Client: The target is the flagellar protein FlgN from Methylococcaceae, and the site lies almost entirely on its helices. Its sequence is: MAEHAIGETFRQMLQGLGALEQALTAESEALAAALSDPEAIALATQRKQALVMEINGLVQSVDRQLAEQGLATGRAGVESWLAGLPADHDLRNLWQAILDLGHRCKQMNEANGLQIGLLSRRTKDALKILLGGDSISDTYGPDGGGRIASSSRTFYTA

The starting binder is an antibody Fv: VH: QVQLKESGPGLVAPSQSLSITCTVSGFSLSYAEINWVRQPPEKGLEWLGMIITKTFTSYNSALKSRLSITKDNSKSQVFLKMNSLQTDDTARYYCAMDSQKTGTLYWGQGTLVTVSA VL: NIMMTQSPSSLAVSAGEKVTMSCKSSQSLFSSTRGKNNLAWYQQKPGQSPKLLIYWASTRDSGVPDRFTGSGSGTDFTLTINSVQTEDLAVYYCHQSLDLMTFGGGTKLEIK

Structure prediction before any mutation:
Amino acid sequence: MAEHAIGETFRQMLQGLGALEQALTAESEALAAALSDPEAIALATQRKQALVMEINGLVQSVDRQLAEQGLATGRAGVESWLAGLPADHDLRNLWQAILDLGHRCKQMNEANGLQIGLLSRRTKDALKILLGGDSISDTYGPDGGGRIASSSRTFYTA
Amino acid sequence: QVQLKESGPGLVAPSQSLSITCTVSGFSLSYAEINWVRQPPEKGLEWLGMIITKTFTSYNSALKSRLSITKDNSKSQVFLKMNSLQTDDTARYYCAMDSQKTGTLYWGQGTLVTVSA
Amino acid sequence: NIMMTQSPSSLAVSAGEKVTMSCKSSQSLFSSTRGKNNLAWYQQKPGQSPKLLIYWASTRDSGVPDRFTGSGSGTDFTLTINSVQTEDLAVYYCHQSLDLMTFGGGTKLEIK
């Protein structure tokens, strides 16, 4: 049934977002502990980027499953699909947990981006080398704001 | 290393309630899926229910009215409560963490619960 | 619920023989998210917790001997032991976690 396939994807999304929250916490701690440790920052950022890619793949899987049912994609499509379920269905609670955790991750990433924008030029240059050139610019825009959304604009945080 | 350990009462009288604690280590409990499974002597494995968040649980429909699963993330503990025990509830009770990435289980050692007058 | 049916319920063979056991599900276990079948095989020796052998229908877990082979897709799955050893005496369970979690009834393997 399509219900259990989307439910499986939702469980994977929640666990992926939990891991992302942990990576964002590690990044925040590395930024606060000592601004001279670019290797610790880079390690946490690399883990974060890998998890964002994994979560985007899960979003694409949900969108594909919605399209196969003739529904809109994205958050509106998910919520239309959920509306067809019984009002007390467990998947509604799971979806709300996904939205809440996604919002927290977005806020954490934005906060970490601001902290990266405050780093010295020397530390930013070291991070560019450790992260492979353009990665820090792509992850955290020129103003240091969070860029999880640029690679996860399809994630349902609106 | 992922580890789970069950702690239960051993012997319980009929009509009483069962309480088992699963203590975990080697992973964060906050969004992990923890399942409860029991195995009567010389019989198969029966899924009882699971918890992912404090507000997301699911139960075996045949047992739902007697089961409650809760957790305390700060203590890394998950709790199983089962009411109105009968002798056919005698089993080894396991907690297991489901790796959602592979759909596989990390098992505890299990704890034997005997329901007898 | 996804029903899981194992057959046979028990069997006995001599060491060195090939054993095949079946697991059938009431619904497809294919996960479009992973591109794999959500089907695992567990070995449970007397007095022990279940031990993972195979996941994703055909992937052996680390340290599992080559004689254990999983196959199948959709609703029909097979565990094969190509040359049974005496230590393979156990009950074998199939398991799905695509929708909640269910186990097959088990196949008891005895060595003559």

Consultant: Everything I say about binding rests on a prediction of the interface, with structures and outcomes computed rather than measured. Numbering runs sequentially along each chain. Binder residues are marked heavy or light, and all others are the target's.

Client: What does heavy Y31H with light L98Y do?

Consultant: Heavy Y31 lies against L14, G18 and L101 and hydrogen-bonds to R104. Light L98 rests on H4 and E8, its backbone bonding to R11. The mutant is predicted to weaken binding greatly. No reliable pose emerges, and either edit could be responsible.

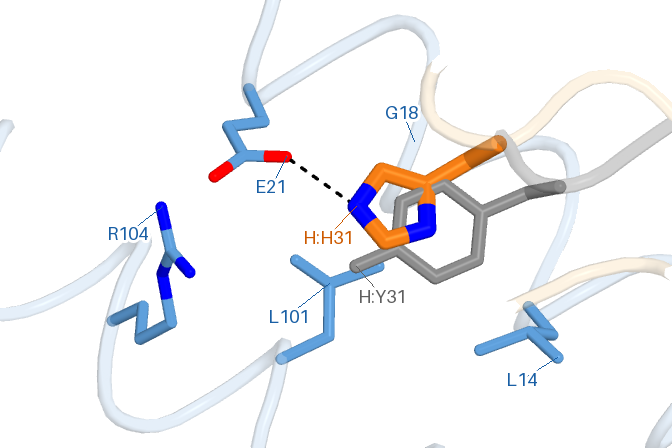
Heavy Y31H near target L14, G18, L101 and R104, with the old side chain gray, the new one orange and target residues blue. The close-ups each come from a single predicted structure, whose polar contacts are dashed; the text goes by what most predictions agree on, which may be fewer bonds.

Client: And heavy S58G alone?

Consultant: Heavy S58 only grazes D90. The predicted effect is strongly negative, with no dependable placement on the target. So faint a contact hardly explains that, though glycine may loosen the CDR-H2 backbone.

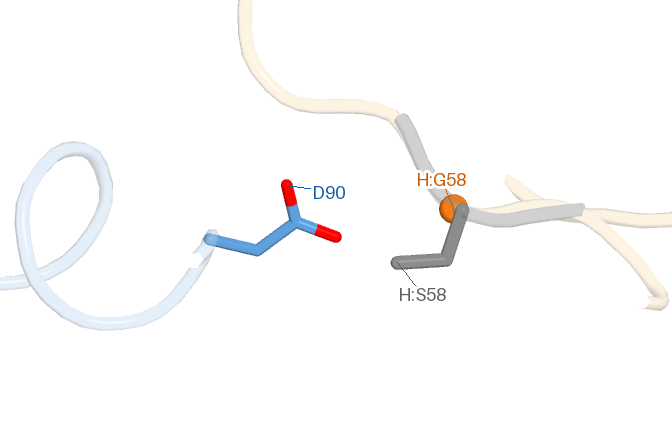
Heavy S58G beside target D90, with the mutant laid onto the earlier pose.

Client: What about heavy Q100N?

Consultant: Heavy Q100, in CDR-H3, hydrogen-bonds to R11 and leans on R11 and Q15. The edit is predicted to strengthen binding, making this mutant the incumbent, the design that further edits build on. Asparagine keeps the R11 bond and Q15 contact and adds a backbone hydrogen bond with Q12. The shorter amide probably fits closer to the helix.

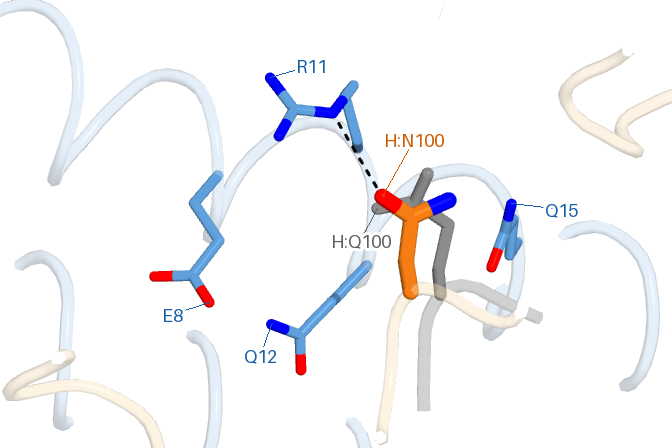
Heavy Q100N among target E8, R11, Q12 and Q15.

Client: How does heavy I52L with light S31Y/L98V fare?

Consultant: Heavy I52 sits against R11, light S31 hydrogen-bonds to E8, and light L98 meets H4, E8 and R11. The combination is expected to hurt badly. It yields no trustworthy pose, so crowding by tyrosine or a poorer fit of either aliphatic replacement is only a guess.

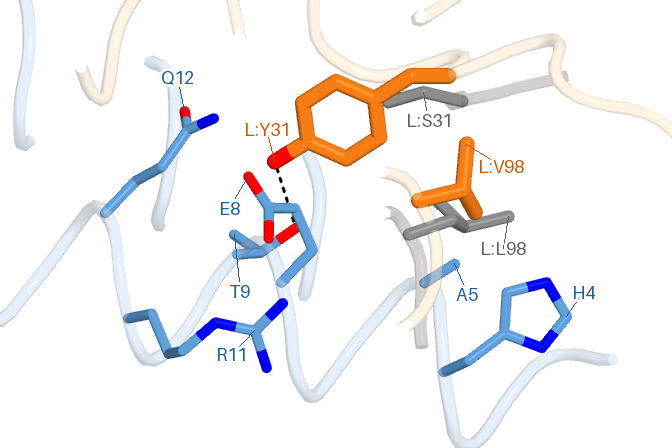
Light S31Y/L98V near target H4, E8, R11 and Q12.

Client: Suppose we take heavy D98G with light L98Q/D99N.

Consultant: Heavy D98 brushes Q15, both light residues lie on H4, and light L98 also contacts E8 and R11. The predicted effect is large and negative. Light N99 stays on H4, but light Q98 hardly reaches it and heavy G98 has no lasting contact. R11 loses its links to light position 98, light S97 and heavy E33. That combined loss may outweigh new contacts with L14 and E8 elsewhere.

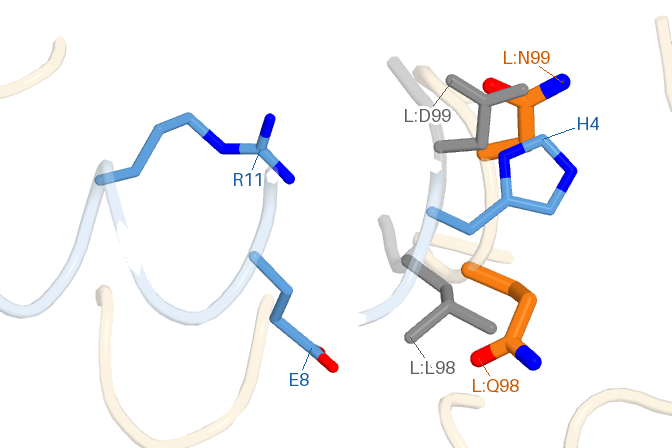
Light L98Q/D99N with target H4, E8 and R11.

Client: What happens with light N37D?

Consultant: Light N37, in CDR-L1, makes no consistent contact with the target. Predicted binding is essentially unchanged, and the incumbent stays. Aspartate finds no partner either, so its charge is probably too remote to matter.

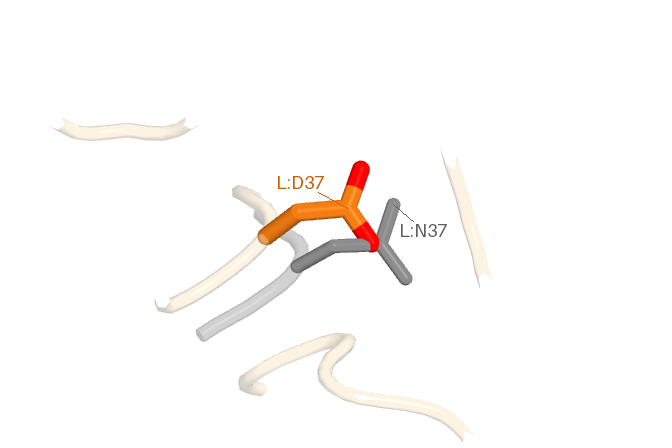
Light N37D, with no target residue close enough to draw.

Client: And heavy Y31H with light R34Y/L98H?

Consultant: Heavy Y31 spans L14, G18, L101 and R104, light R34 hydrogen-bonds to Q12, and light L98 holds H4, E8 and R11. This mutant is predicted to weaken binding sharply. Its pose is too uncertain to read, and with separate patches altered together, no single edit can be blamed.

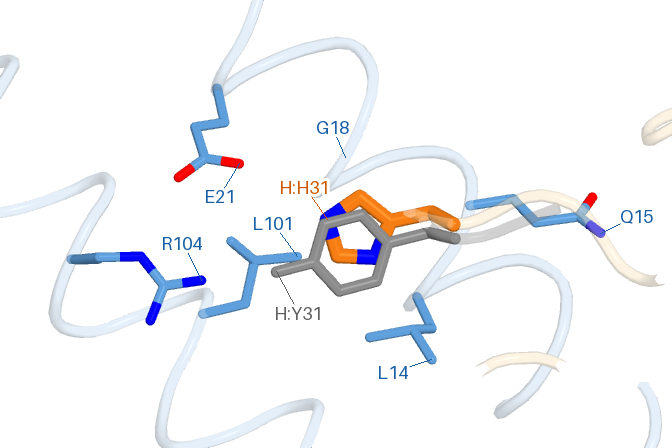
Heavy Y31H near target L14, G18, L101 and R104, with the mutant laid onto the earlier pose.

Client: What does light R34K do by itself?

Consultant: It replaces the arginine that bonds to Q12. The edit is expected to hurt. Lysine merely skims E8 and Q12, although other binder residues gain contact with L14 and H4. Since the charge is conserved, arginine's reach and broad hydrogen-bonding head seem to be what count.

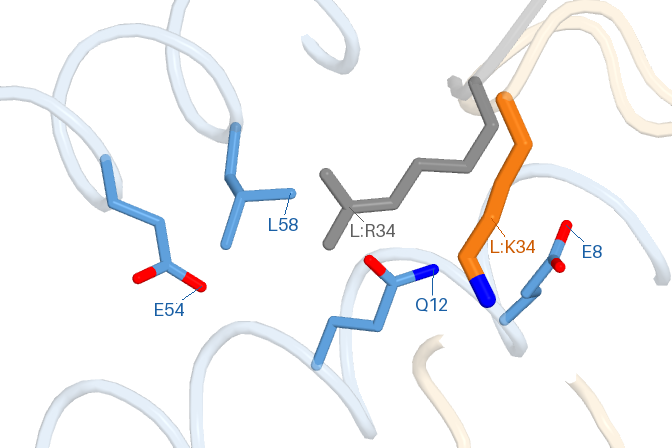
Light R34K among target E8, Q12, E54 and L58.

Client: How about heavy T55E/F56Y with light S32P?

Consultant: Heavy T55 grazes N93, heavy F56 lies on D90 and L94, and light S32 is just within reach of S61, R64 and Q65. The predicted effect is positive, and this becomes the incumbent. The heavy replacements keep much the same contacts, while light P32 settles against A5 and Q65. Light I2 and light Q27 now engage H4, and light T33 presses on S61. Proline may steady CDR-L1, but its share is not isolated.

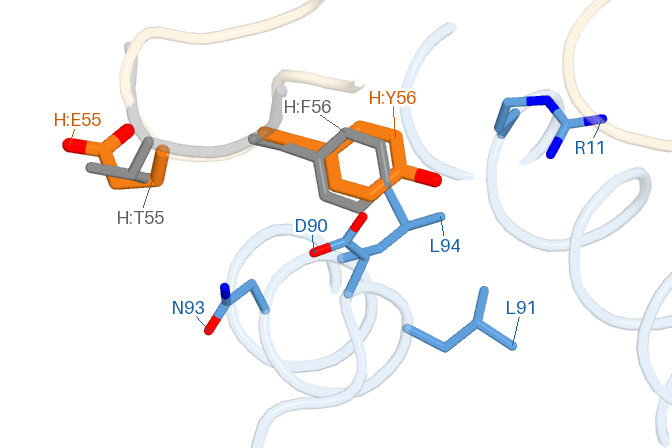
Heavy T55E/F56Y near target R11, D90, N93 and L94.

Client: What of heavy K101R?

Consultant: Heavy K101 forms a salt bridge with E54. The predicted effect is neutral, so lysine stays. Arginine makes the same bridge, suggesting that either positive side chain serves.

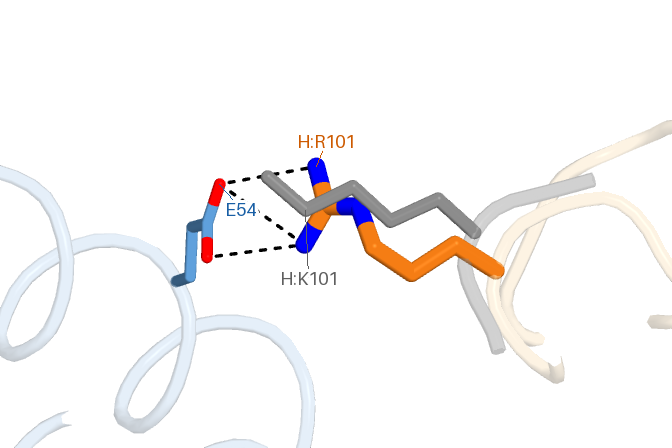
Heavy K101R beside target E54.

Client: And heavy S58F/N100Y with light L100F?

Consultant: In the incumbent, heavy N100 lies against Q15 and hydrogen-bonds to it, while heavy S58 brushes D90 and light L100 brushes R11. Together the edits are predicted to weaken binding. Heavy F58 rests on D90, light F100 still hardly meets R11, and heavy Y100 covers Q12, Q15 and G16 while bonding to E54. The added contacts don't explain the decline; perhaps bulky rings suit these polar surfaces poorly.

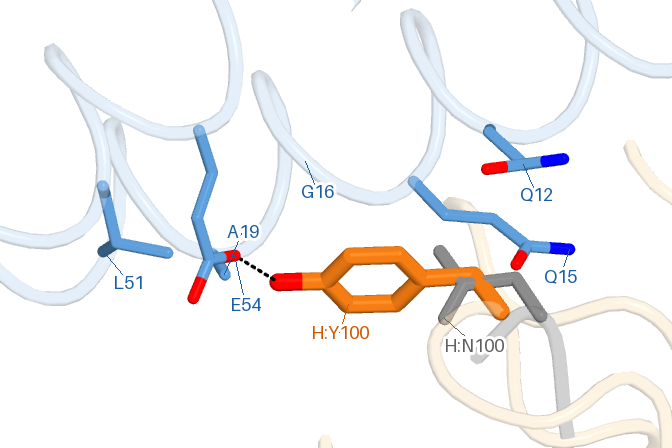
Heavy N100Y among target Q12, Q15, G16 and E54.

Client: Where does heavy Y31I/A32Y come out?

Consultant: Heavy Y31 still touches L14, G18, L101 and R104, and heavy A32 skims Q15. Binding is expected to stay about level, so neither edit is kept. Isoleucine contacts A19 and Q22 instead, and the new tyrosine only grazes Q15. Light R34 loses its Q12 bond, but heavy I52, heavy T53 and heavy Y56 close onto L14, which may compensate.

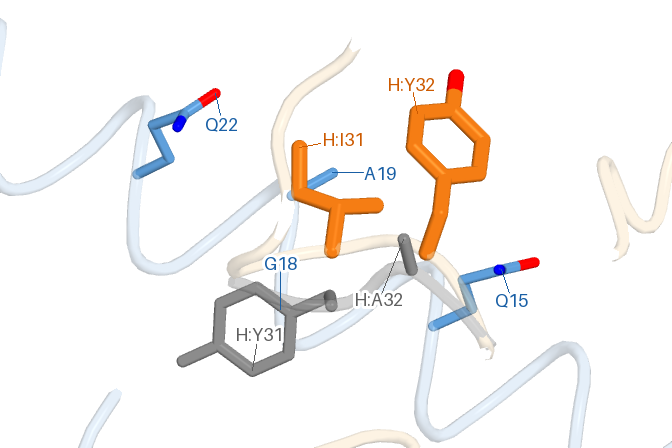
Heavy Y31I/A32Y near target Q15, G18, A19 and Q22, with the old binder laid onto the new pose.

Client: What about heavy N100S with light L98V?

Consultant: Heavy N100 bonds to Q15, and light L98 contacts H4, E8 and R11. The predicted effect is negative. Serine scarcely reaches Q15, valine keeps H4 and the backbone bond to R11 but loses E8, and the heavy K101 bridge to E54 disappears. Either replacement may simply be too short.

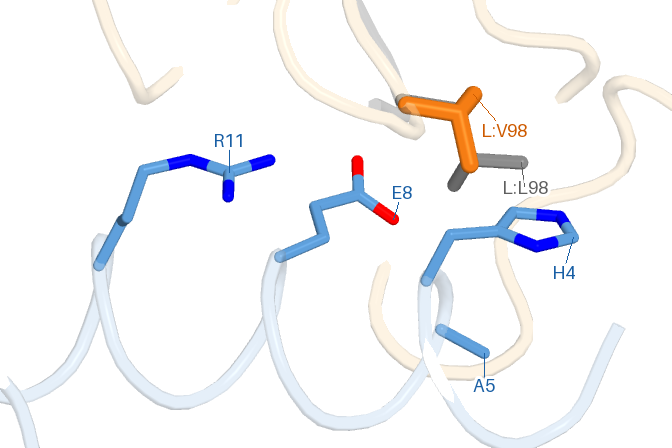
Light L98V with target H4, A5, E8 and R11.

Client: How does light N37D behave on the present incumbent?

Consultant: Light N37 still has no stable target partner. The edit is expected neither to help nor to hurt, and it is left out. Aspartate again stays clear of the interface.

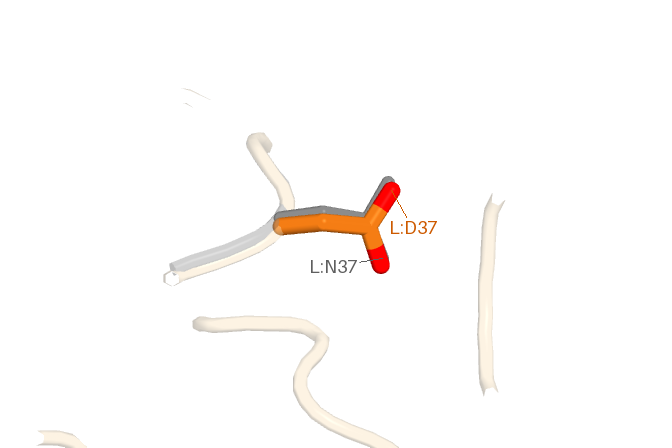
Light N37D, with no target residue near enough to show.

Client: And heavy S28Q with light S97Y?

Consultant: Heavy S28 hydrogen-bonds to Q22, and light S97 has a backbone bond with R11. Predicted binding holds roughly steady, and the incumbent remains. Glutamine only brushes Q22, tyrosine has no persistent contact, and the heavy E33 bridge to R11 and light R34 bond to Q12 go. Heavy Y31 trades L14 for a bond to E21, while heavy I52 gains L14 and heavy Y56 gains R11, possibly offsetting the losses.

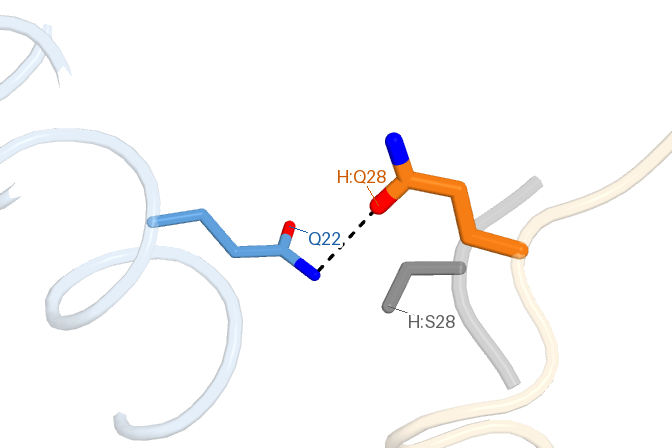
Heavy S28Q beside target Q22.

Client: What does heavy Y31S with light N38T do?

Consultant: Heavy Y31 reaches across L14, G18 and L101 to R104, and light N38 hydrogen-bonds to E8. The pair is predicted to strengthen binding and is carried into the incumbent. Serine sits against G18 and A19, while threonine just grazes E8. Heavy I52, heavy T53 and heavy Y56 gather on L14, although polar links to Q12, Q15 and E54 are lost. Removing the ring may let CDR-H2 approach, but the neutral mutant containing heavy Y31I shows that packing too, so it cannot be the whole explanation.

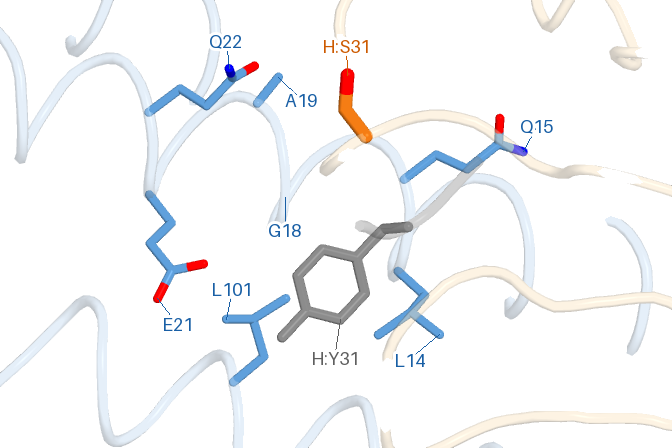
Heavy Y31S among target L14, G18, A19, Q22 and L101.

Client: How about heavy D98Q with light T33S?

Consultant: Heavy D98 skims Q15, and light T33 hydrogen-bonds to T9 and S61, also leaning on the latter. The predicted effect is negligible, so neither is adopted. Glutamine remains marginal at Q15, while serine rests on T9 and bonds to Q12. Light D99 loses a salt bridge with R11, but light L100 gains contact there and heavy S31 makes a backbone bond with Q15, apparently an even trade.

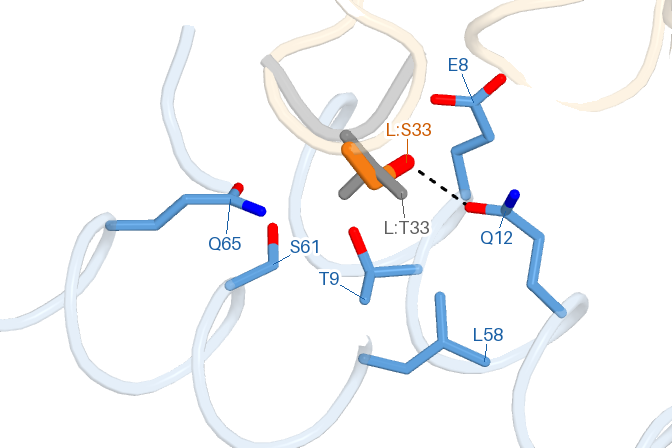
Light T33S near target T9, Q12 and S61.

Client: Which design is best overall?

Consultant: The one carrying heavy Y31S/T55E/F56Y/Q100N and light S32P/N38T. It is predicted to bind far better than the start, with a confidently modelled interface. Its sequence is: VH: QVQLKESGPGLVAPSQSLSITCTVSGFSLSSAEINWVRQPPEKGLEWLGMIITKEYTSYNSALKSRLSITKDNSKSQVFLKMNSLQTDDTARYYCAMDSNKTGTLYWGQGTLVTVSA VL: NIMMTQSPSSLAVSAGEKVTMSCKSSQSLFSPTRGKNTLAWYQQKPGQSPKLLIYWASTRDSGVPDRFTGSGSGTDFTLTINSVQTEDLAVYYCHQSLDLMTFGGGTKLEIK

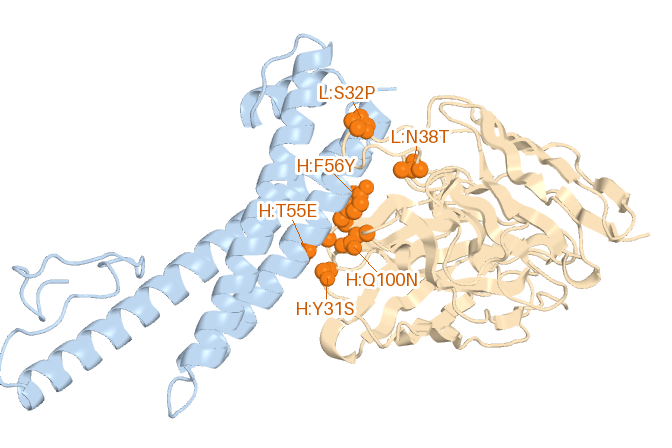
The whole final complex, with the target pale blue, the binder pale orange and side chains that differ from the start as orange spheres.

Client: So what does this target want from a binder?

Consultant: The predictions favor a grip along the helix from H4 to Q22, with CDR-H2 also reaching the D90 to L94 patch. Hydrophobic heavy I52 covers R11, L14 and Q15, heavy T53 joins it on L14, and aromatic heavy Y56 spans L14, D90, N93 and L94. Compact polar residues suit the surroundings: asparagine at heavy 100 against Q15, and serine at heavy 58 bonding to D90. Heavy 31 needs no ring, and serine fits there against G18 and A19, though its benefit is seen only alongside light N38T.

On the light chain, they favor arginine at light 34, which ends up bridging to E8, and small hydroxyl residues at light 31 and light 33 for hydrogen bonds, with light P32 between them against A5 and Q65. Leucine is the safest choice at light 98, by H4, E8 and R11: every mutant replacing it is predicted to weaken binding, although none changes it alone.

The predictions argue against glycine at heavy 58 and lysine at light 34, and less directly against histidine at heavy 31 or tyrosine and serine at heavy 100. Close fit appears to matter more here than simply adding bulk or hydrogen bonds.